A nanobody against an Elizabethkingia DUF4286 protein

A phenylalanine, flanked by two isoleucines on a β-strand, marked the binding site on the target, a DUF4286 domain-containing protein from Elizabethkingia. A helix and a short polar loop completed the site, and the binder was a nanobody. All structures and binding changes described here were predicted by computation, and none was measured.

Target sequence: MSVLSVTFHVESKVQPQWYDFLEKEFPGLIENLYDLEKYIFSEVSSSYIDEGKNYNLLMIFGDHEIRAGFLLNEMQNLSEIIHGKFSQEEVMIFITELNPITKKL

Starting nanobody sequence: QVQLVESGGGSVQAGGSLRLSCAASGNIDSLGAVGWFRQGPGKEREGVASILLKFGLTYYTDSVKGRFTISQDNAKNTIYLQMNSLKPEDTAMYFCAGSEDDSNLSLRPGFFDYWGRGTQVTVSS

Computed backbone of the complex, before any changes:
């Protein structure tokens, strides 16, 4: 089991456009990603964020090789679709590999 | 400590191509990201392209998309910027920059810790 965490930091100025994107385009984008069968997409709850909001896409893969294949084949496409709509100043992308130590699903 | 040295700058006619190289040395295993930046006369330094080395993920500023390509050669510890269809507006001092952060797909200068001295690119009409 391998996990990929992708965080989007969305500036307040583009929040209405981001909500519109989440409603109209994001569901189709996620459904078109190969080998992405398990995910959780969330707004991050934090009192430490002064400007904008964070959203997290948590993706679960069967093993390290499947995650590596997603990074090679799909992550660039995801990034390019986001940055085709929003500049990196408007939406920043943070990518972290997570290797589970313990789990209860 | 990481040292970055740019090369490959020069003068070219509009529509031409150049390839810039950024050679990394020192503690290169700590390097998580590389970016190319440029500064034209009387302008602020701006991000051009970046790459997350672990993932091979890239980002380009809008004005260079489709014309410039950032890539890496791990065997030579070198990051390239292939610049095609050059315009006079691309005239600038080009800087290679490095960050130890391997998670942030960014062109913000404040995220980069190591900087080269720059290489001049001049595009004539």
């Amino acid at each position: 089991m391998s996990v990929l965490s992708v965080t989007f930091h969305v500036e307040s100025k583009v929040q209405p456009q981001w909500y519109d994107f989440l409603e109209k385009e994001f569901p189709g984008l996620i459904e078109n990603l190969y080998d992405l069968e398990k995910y959780i997409f969330s707004e991050v709850s934090s009192s430490y964020i002064d400007e904008g909001k964070n959203y997290n896409l948590l993706m679960i893969f069967g093993d390290h090789e499947i995650r590596a294949g997603f990074l090679l084949n799909e992550m660039q496409n995801l990034s390019e679709i986001i940055h085709g709509k929003f500049s990196q100043e408007e939406v920043m992308i943070f990518i972290t590999e997570l290797n589970p130590i313990t789990k209860k699903l | 400590q990481v040292q970055l040295v740019e090369s490959g700058g020069g003068s070219v006619q509009a529509g031409g191509s150049l390839r810039l190289s950024c050679a990394a040395s020192g503690n290169i295993d700590s390097l998580g990201a590389v970016g190319w930046f440029r500064q034209g006369p009387g302008k602020e330094r701006e991000g051009v392209a970046s790459i997350l080395l672990k993932f091979g993920l890239t980002y380009y500023t809008d004005s260079v998309k489709g014309r410039f390509t950032i890539s890496q050669d791990n065997a030579k510890n070198t990051i390239y910027l292939q610049m095609n269809s050059l315009k006079p507006e691309d005239t600038a001092m080009y800087f290679c920059a490095g960050s130890e952060d391997d998670s942030n797909l960014s062109l913000r200068p404040g995220f980069f810790d190591y900087w080269g001295r720059g290489t001049q690119v001049t595009v004539s009409s």

Residues are numbered sequentially along each chain, without an antibody numbering scheme. At the start, the nanobody's CDR3 loop ran beside the target strand that bears Phe94, forming backbone hydrogen bonds with Ile93 and Ile95, and also reached Gln88 in the target loop. CDR2 lay against the helical residues from Leu71 to His83. Every substitution was made in the nanobody, and each mutant was built from and compared with the baseline, the best design up to that point.

1. Two CDR3 substitutions were made, leucine 107 to tyrosine and arginine 108 to lysine. Leu107 had rested on target Gln88 and hydrogen-bonded to it through the backbone. Arg108 had formed a salt bridge with target Glu11, bonded to the backbone of Glu89 and lain against Met92. Predicted binding was essentially unchanged, and the baseline was kept. Tyr107 reproduced the leucine's contacts, while Lys108 merely leaned on Glu89. A new backbone bond from binder Leu105 to Gln88 may have offset the losses, or the arginine's polar contacts may have been worth little.

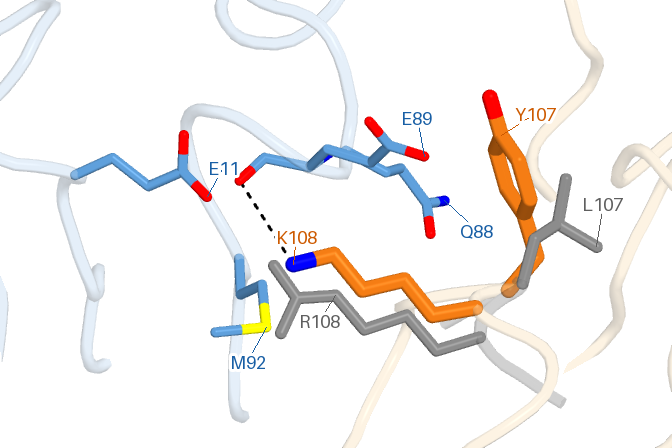
Leucine 107 to tyrosine and arginine 108 to lysine near target Glu11, Gln88, Glu89 and Met92, with old side chains gray, new ones orange and target residues blue. The close-ups each come from a single predicted structure, whose polar contacts are dashed; the text counts only contacts that most of the models share.

2. This mutant combined phenylalanine 55 to methionine in CDR2 with asparagine 104 to tyrosine in CDR3. Phe55 had contacted target Leu71, Ile95 and Glu97, and Asn104 had touched Phe94. The mutant ranked higher and became the baseline. Met55 kept the same partners, and Tyr104 covered Met92 as well as Phe94, a nonpolar patch that plausibly suited a ring better than a small amide. The gain could not be assigned to either substitution alone. It came despite the loss of the Leu105 backbone bond to target Ile93, the packing of Leu107 on Gln88 and the Arg108 salt bridge.

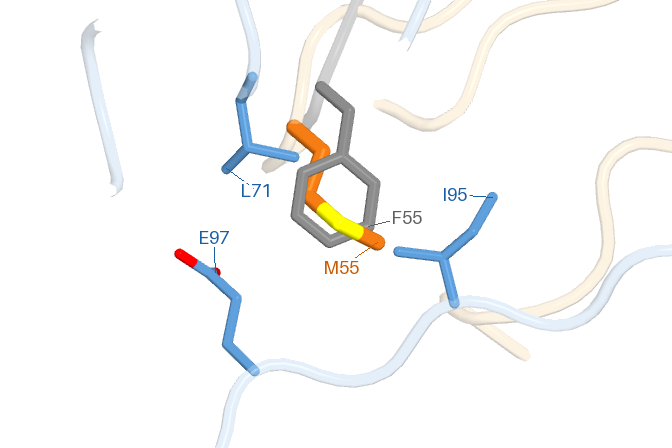
Phenylalanine 55 to methionine, with target Leu71, Ile95 and Glu97.

3. The only substitution was leucine 107 to serine, at a CDR3 position that now held target Gln88 through the backbone alone. Predicted binding was improved, and the serine was carried forward. Ser107 kept the backbone bond and added a side-chain hydrogen bond to Gln88, while binder Leu105 regained its pairing with target Ile93. A small hydroxyl-bearing residue probably fitted beside the glutamine better than a leucine that no longer packed there.

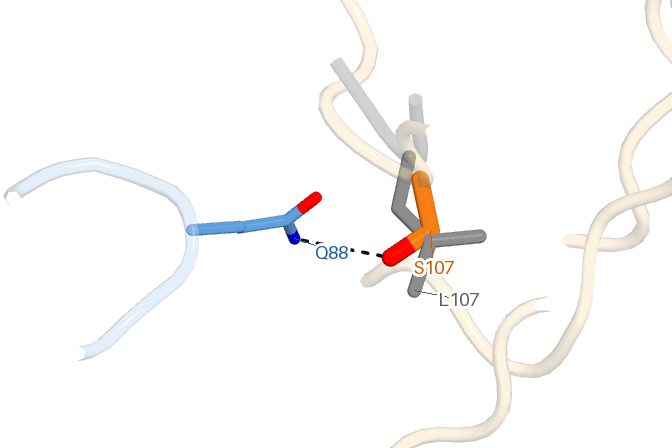
Leucine 107 to serine, beside target Gln88.

4. Tyrosine 104 to phenylalanine was paired with serine 107 to isoleucine. The tyrosine had covered target Met92 and Phe94, and the serine had bonded to Gln88. The two designs ranked about equally, so the baseline stood. Phe104 covered the same patch, suggesting that the ring mattered more than its hydroxyl at this stage. Ile107 kept only the backbone bond, and binder Ser106 now packed against Gln88. The side-chain bond at 107 was thus apparently dispensable in this combination and may not have been the whole explanation for mutant 3.

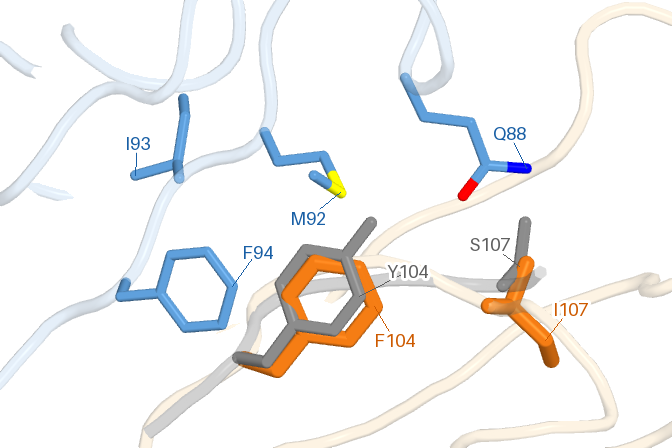
Tyrosine 104 to phenylalanine and serine 107 to isoleucine, with target Gln88, Met92, Ile93 and Phe94.

5. Tyrosine 104 to serine removed the ring that lay over target Met92 and Phe94. The substitution was computed to be unfavorable and was dropped. Ser104 still touched Phe94 but no longer reached Met92. Binder Arg108 picked up contact with Met92, and Phe111 with Phe94, without making up the difference. Because nothing else was substituted, this was direct support for a large side chain at 104, probably as cover for the nonpolar patch.

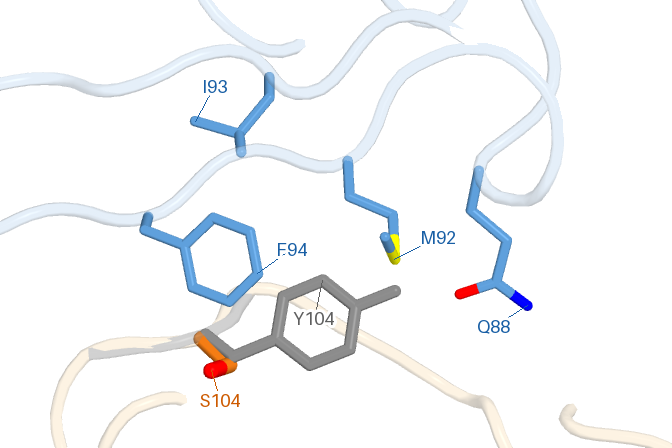
Tyrosine 104 to serine, with target Gln88, Met92, Ile93 and Phe94.

6. Tyrosine 59 to arginine in CDR2 accompanied tyrosine 104 to phenylalanine. Tyr59 had lain against target His83 and Gln88, and Tyr104 against Met92 and Phe94. The mutant ranked far lower and was discarded. No reliable complex was predicted, so its contacts could not be read. Since Phe104 had been tolerated in mutant 4, suspicion fell on Arg59, whose flexible, charged side chain may have been a poor replacement for a ring beside the histidine.

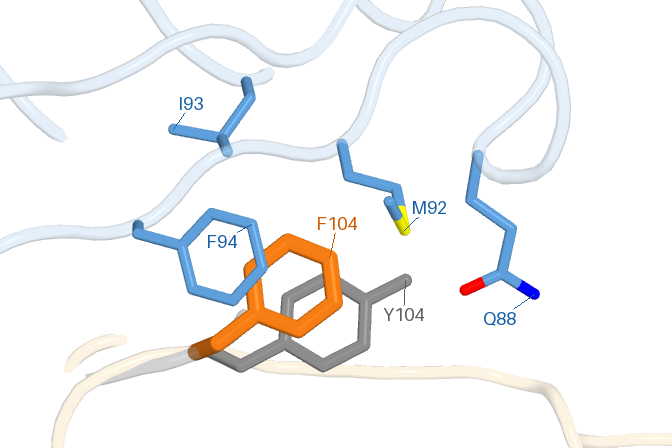
Tyrosine 104 to phenylalanine, overlaid on the baseline's pose, with target Gln88, Met92, Ile93 and Phe94.

7. The substitutions were leucine 57 to threonine and tyrosine 104 to threonine. In this baseline, Leu57 of CDR2 spanned target Met75 and Gln76 on the helix and Ile95 on the strand, while Tyr104 covered Met92 and Phe94. Predicted binding was greatly reduced, and neither threonine was kept. The nanobody could not be placed with confidence. Shrinking both side chains presumably left too little nonpolar contact, although the share of each was unknown.

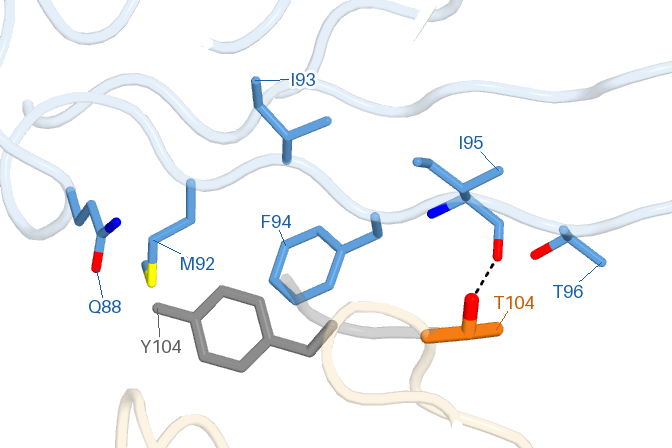
Tyrosine 104 to threonine, with target Gln88 and Met92 through Thr96.

8. Neighboring CDR2 residues were changed, leucine 57 to phenylalanine and threonine 58 to glutamate. Leu57 had sat against target Met75, Gln76 and Ile95, and Thr58 had hydrogen-bonded to Gln76 through both backbone and side chain. The pair was expected to hurt badly, and the baseline remained. With the binding geometry uncertain, the cause could only be guessed: the ring may have crowded the space between helix and strand, or the new charge may have been unwelcome beside the helix.

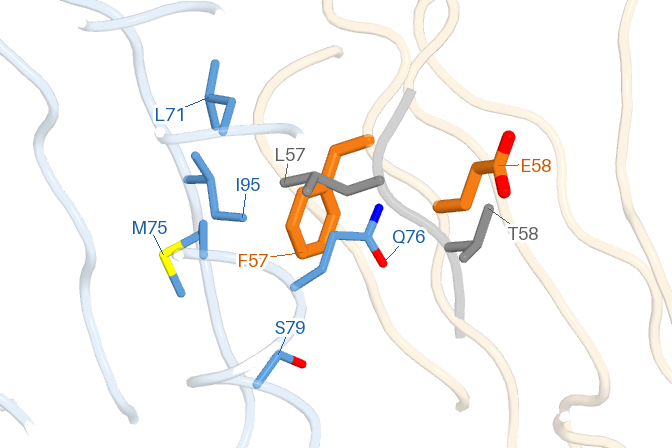
Leucine 57 to phenylalanine and threonine 58 to glutamate, with target Leu71, Met75, Gln76, Ser79 and Ile95.

9. Tyrosine 59 to phenylalanine was made with leucine 105 to valine. Tyr59 had touched target His83 and Gln88, and Leu105 of CDR3 had paired its backbone with that of Ile93. Conservative as they looked, the substitutions were computed to be strongly unfavorable and were set aside. No dependable pose emerged to explain why. Either the missing hydroxyl at 59 or the shorter, β-branched side chain at 105 could have been responsible.

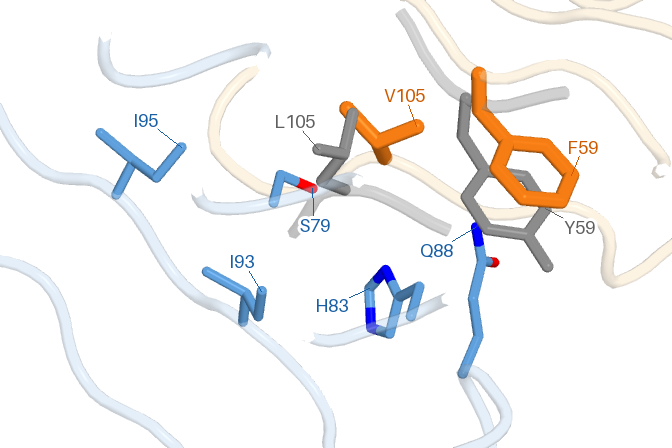
Tyrosine 59 to phenylalanine and leucine 105 to valine, with target Ser79, His83, Gln88, Ile93 and Ile95.

10. This mutant carried tyrosine 104 to aspartate and leucine 105 to isoleucine, replacing the ring over target Met92 and Phe94 and the residue paired with Ile93. It ranked well below the baseline and went no further. Its placement on the target was unresolved. A carboxylate would be costly to bury against a nonpolar patch, though branching next to the paired backbone at 105 may also have contributed.

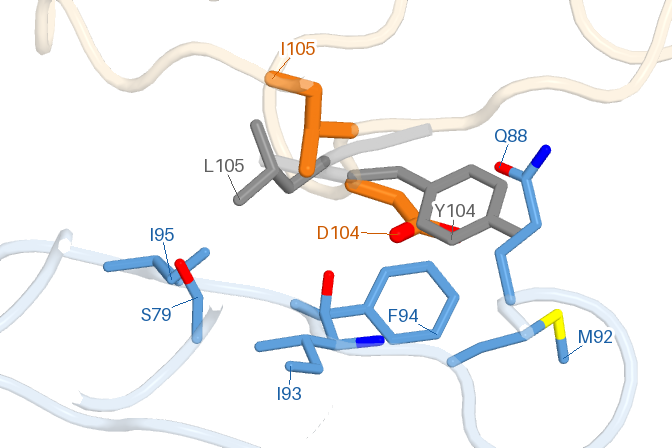
Tyrosine 104 to aspartate and leucine 105 to isoleucine, overlaid on the baseline's pose, with target Ser79, Gln88 and Met92 through Ile95.

11. In CDR2, lysine 54 to arginine was combined with leucine 57 to valine. Lys54 had only grazed target Glu97, whereas Leu57 had contacted Met75, Gln76 and Ile95. Predicted binding was sharply reduced, leaving the baseline in place. The modelled complex was too uncertain to interpret. Arginine preserved the charge at a marginal contact, so the likelier cause was a valine too short to span helix and strand, but it was not tested alone.

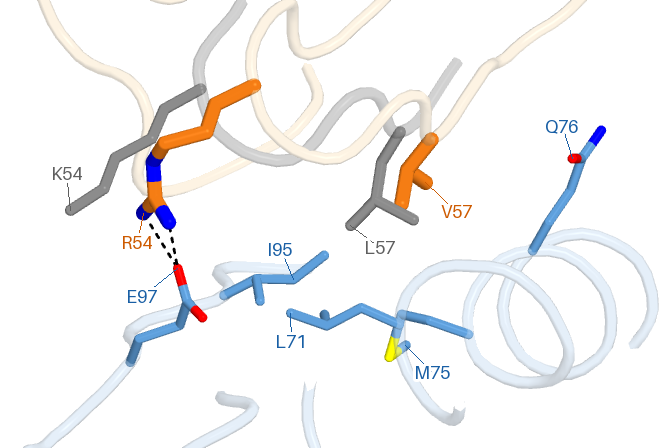
Lysine 54 to arginine and leucine 57 to valine, with target Leu71, Met75, Gln76, Ile95 and Glu97.

12. The CDR3 substitutions were aspartate 102 to tyrosine and serine 106 to lysine. Asp102 had made slight contact with target Ile95, and Ser106 had hydrogen-bonded to Gln88. The mutant ranked much lower and was not retained. It had no well-defined position on the target. Both substitutions added bulk around the segment that paired with the target strand, and either might have disturbed its shape.

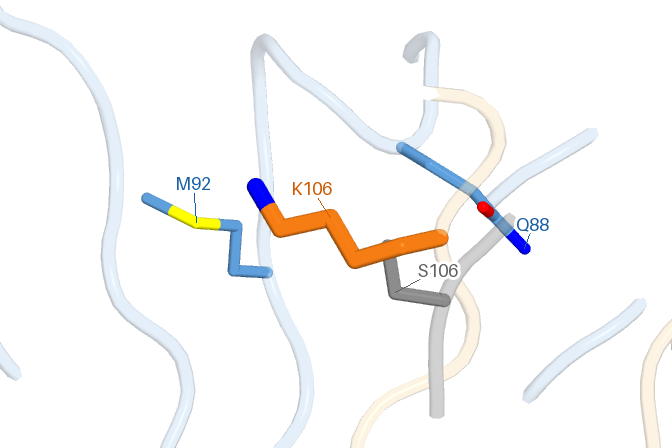
Serine 106 to lysine, with target Gln88 and Met92.

13. Leucine 52 to tryptophan was tested alone, at a CDR2 position that had just brushed target Ile95. It was expected to hurt considerably and was rejected. No trustworthy contacts were obtained, but the loss belonged to this substitution. The leucine's light contact apparently did not signal room for an indole ring, which may have pushed against the target or the nanobody's own loops.

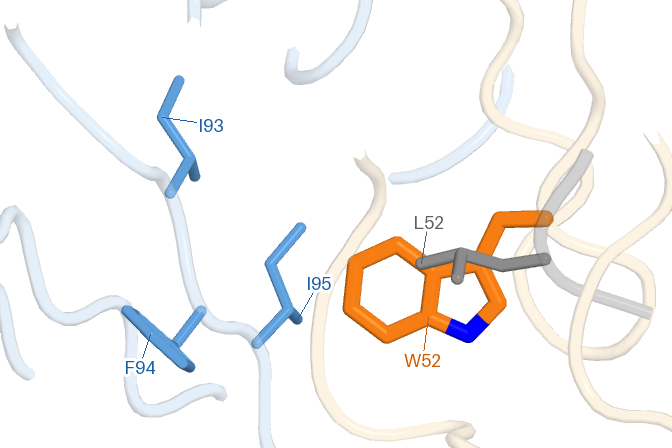
Leucine 52 to tryptophan, with target Ile93, Phe94 and Ile95.

14. Methionine 55 to leucine was joined by leucine 105 to arginine. Met55 had rested on target Leu71, Ile95 and Glu97, and Leu105 had bonded to the Ile93 backbone. The combination was computed to be highly unfavorable, and the baseline was kept. Again no credible complex formed in the prediction. A charge beside the target's isoleucines seemed the more disruptive change, though an effect of Leu55 could not be excluded.

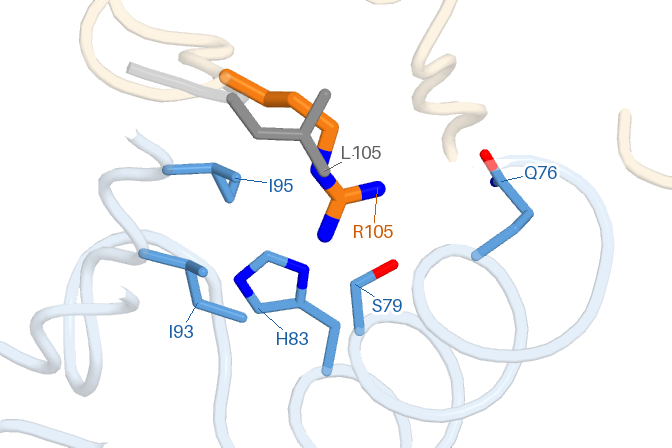
Leucine 105 to arginine, overlaid on the baseline's pose, with target Gln76, Ser79, His83, Ile93 and Ile95.

15. Aspartate 102 to asparagine was made with serine 106 to glycine. Asp102 had lightly touched target Ile95, and Ser106 had hydrogen-bonded to Gln88. Predicted binding was greatly improved, and this mutant became the baseline. Asn102 and Gly106 themselves hardly met the target. Instead, binder Tyr104 gained a hydrogen bond to Gln88, and binder Arg108 and Phe111 settled against Met92. The benefit therefore seemed indirect: glycine may have freed space or allowed a better loop conformation, and removing the charge at 102 may have helped. The two effects were not separated.

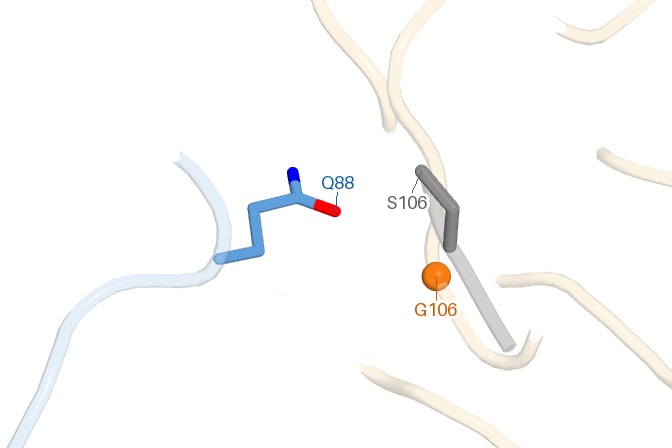
Serine 106 to glycine, beside target Gln88.

16. Serine 103 to methionine was paired with tyrosine 104 to valine. Ser103 of CDR3 had formed a backbone bond with target Ile95, while Tyr104 had covered Met92 and Phe94 and bonded to Gln88. The mutant ranked far below the new baseline and was dropped. Met103 kept the backbone bond, but Val104 touched only Phe94. Also lost were the packing of binder Leu105 on Ile95 and of Arg108 on Met92, and the Ser107 side-chain bond to Gln88. As in mutant 5, a small residue at 104 seemed inadequate, although Met103 may have shared the cost.

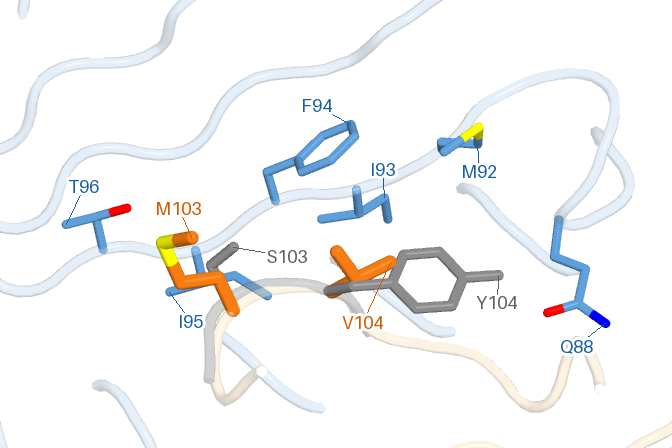
Serine 103 to methionine and tyrosine 104 to valine, with target Gln88 and Met92 through Thr96.

17. This mutant carried leucine 57 to tryptophan and serine 107 to histidine. Leu57 had by now reached target Leu71 as well as Met75, Gln76 and Ile95, and Ser107 had bonded to Gln88 through backbone and side chain. Predicted binding was much reduced, so neither was adopted. Trp57 lost Gln76, His107 kept only the backbone bond, and binder Tyr104 and Arg108 both let go of Gln88. A new hydrogen bond from binder Tyr59 to target His83 and a salt bridge from binder Lys65 to target Glu80 did not compensate. The larger side chains may have shifted the nanobody and loosened its hold on Gln88.

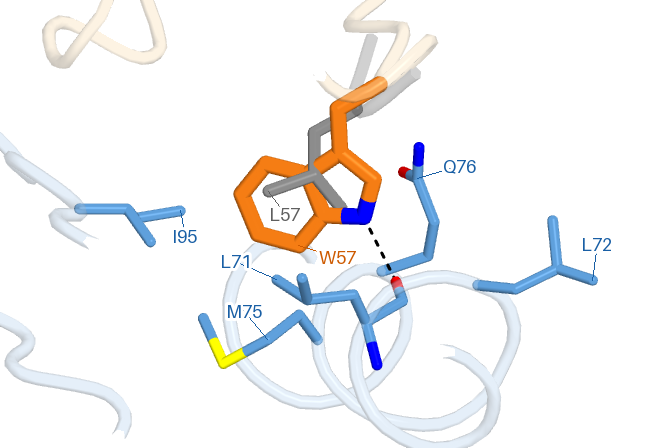
Leucine 57 to tryptophan, with target Leu71, Leu72, Met75, Gln76 and Ile95.

18. Lysine 54 to histidine altered a CDR2 residue that, in this baseline, formed a salt bridge with target Glu97. Predicted binding was about the same, and the lysine stayed. His54 made a hydrogen bond to the same glutamate, suggesting that a polar partner sufficed without a full positive charge.

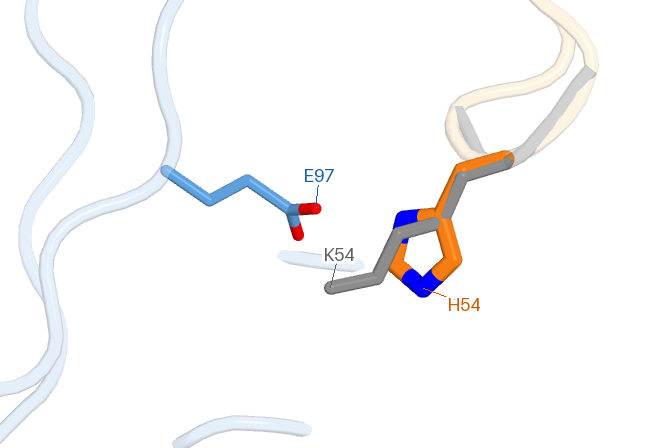
Lysine 54 to histidine, beside target Glu97.

19. Threonine 58 to tyrosine replaced the CDR2 residue whose backbone and hydroxyl both bonded to target Gln76. The substitution was computed to be roughly neutral, and the baseline was retained. Tyr58 preserved the backbone bond and laid its ring against Gln76. That packing probably stood in for the lost side-chain bond.

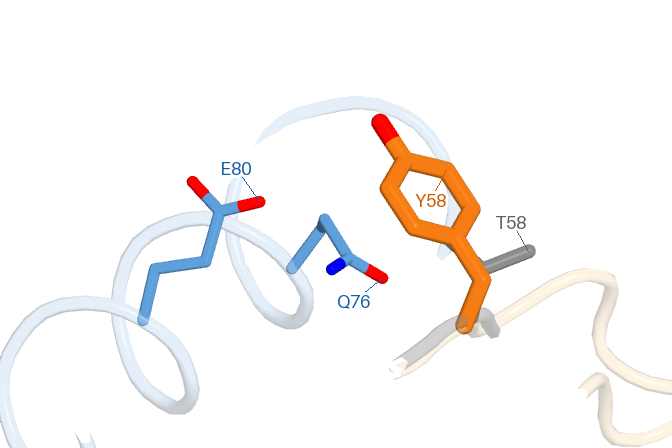
Threonine 58 to tyrosine, with target Gln76 and Glu80.

The best design overall was mutant 15, which ranked far higher than the starting nanobody and had a confidently predicted interface. It carried Met55 and Tyr104 from mutant 2, Ser107 from mutant 3, and its own Asn102 and Gly106.

Final nanobody sequence: QVQLVESGGGSVQAGGSLRLSCAASGNIDSLGAVGWFRQGPGKEREGVASILLKMGLTYYTDSVKGRFTISQDNAKNTIYLQMNSLKPEDTAMYFCAGSEDNSYLGSRPGFFDYWGRGTQVTVSS

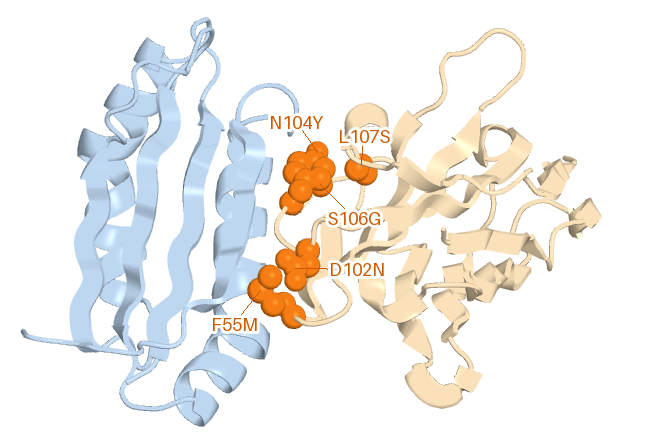
The whole final complex, with the target pale blue, the nanobody pale orange and the side chains that differ from the start as orange spheres.

The predictions favored a binder that paired with the target strand and covered its nonpolar side chains. Binder positions 103 and 105 supplied backbone bonds to target Ile95 and Ile93, and position 104 was best served by an aromatic ring over Met92 and Phe94, supported by binder Arg108 and Phe111. Toward the helix, the preferred set was methionine at 55, leucine at 57 and tyrosine at 59, contacting target Leu71, Met75, Ile95 and His83. Near target Gln88, the best design had glycine at 106 and serine at 107, together with a neutral asparagine farther back at 102. Positions 54 and 58 were more permissive, accepting other side chains that still engaged target Glu97 and Gln76.

The predictions argued against small residues at 104, tryptophan at 52 and added bulk at 102 and 106 together. Every mutant that replaced Leu57, Tyr59 or Leu105 also ranked far lower, although each carried a second substitution, so those positions warranted caution without being proved irreplaceable. Gaining or losing a salt bridge was a poor guide to predicted binding, and nonpolar coverage and the fit of CDR3 along the strand appeared to count for more.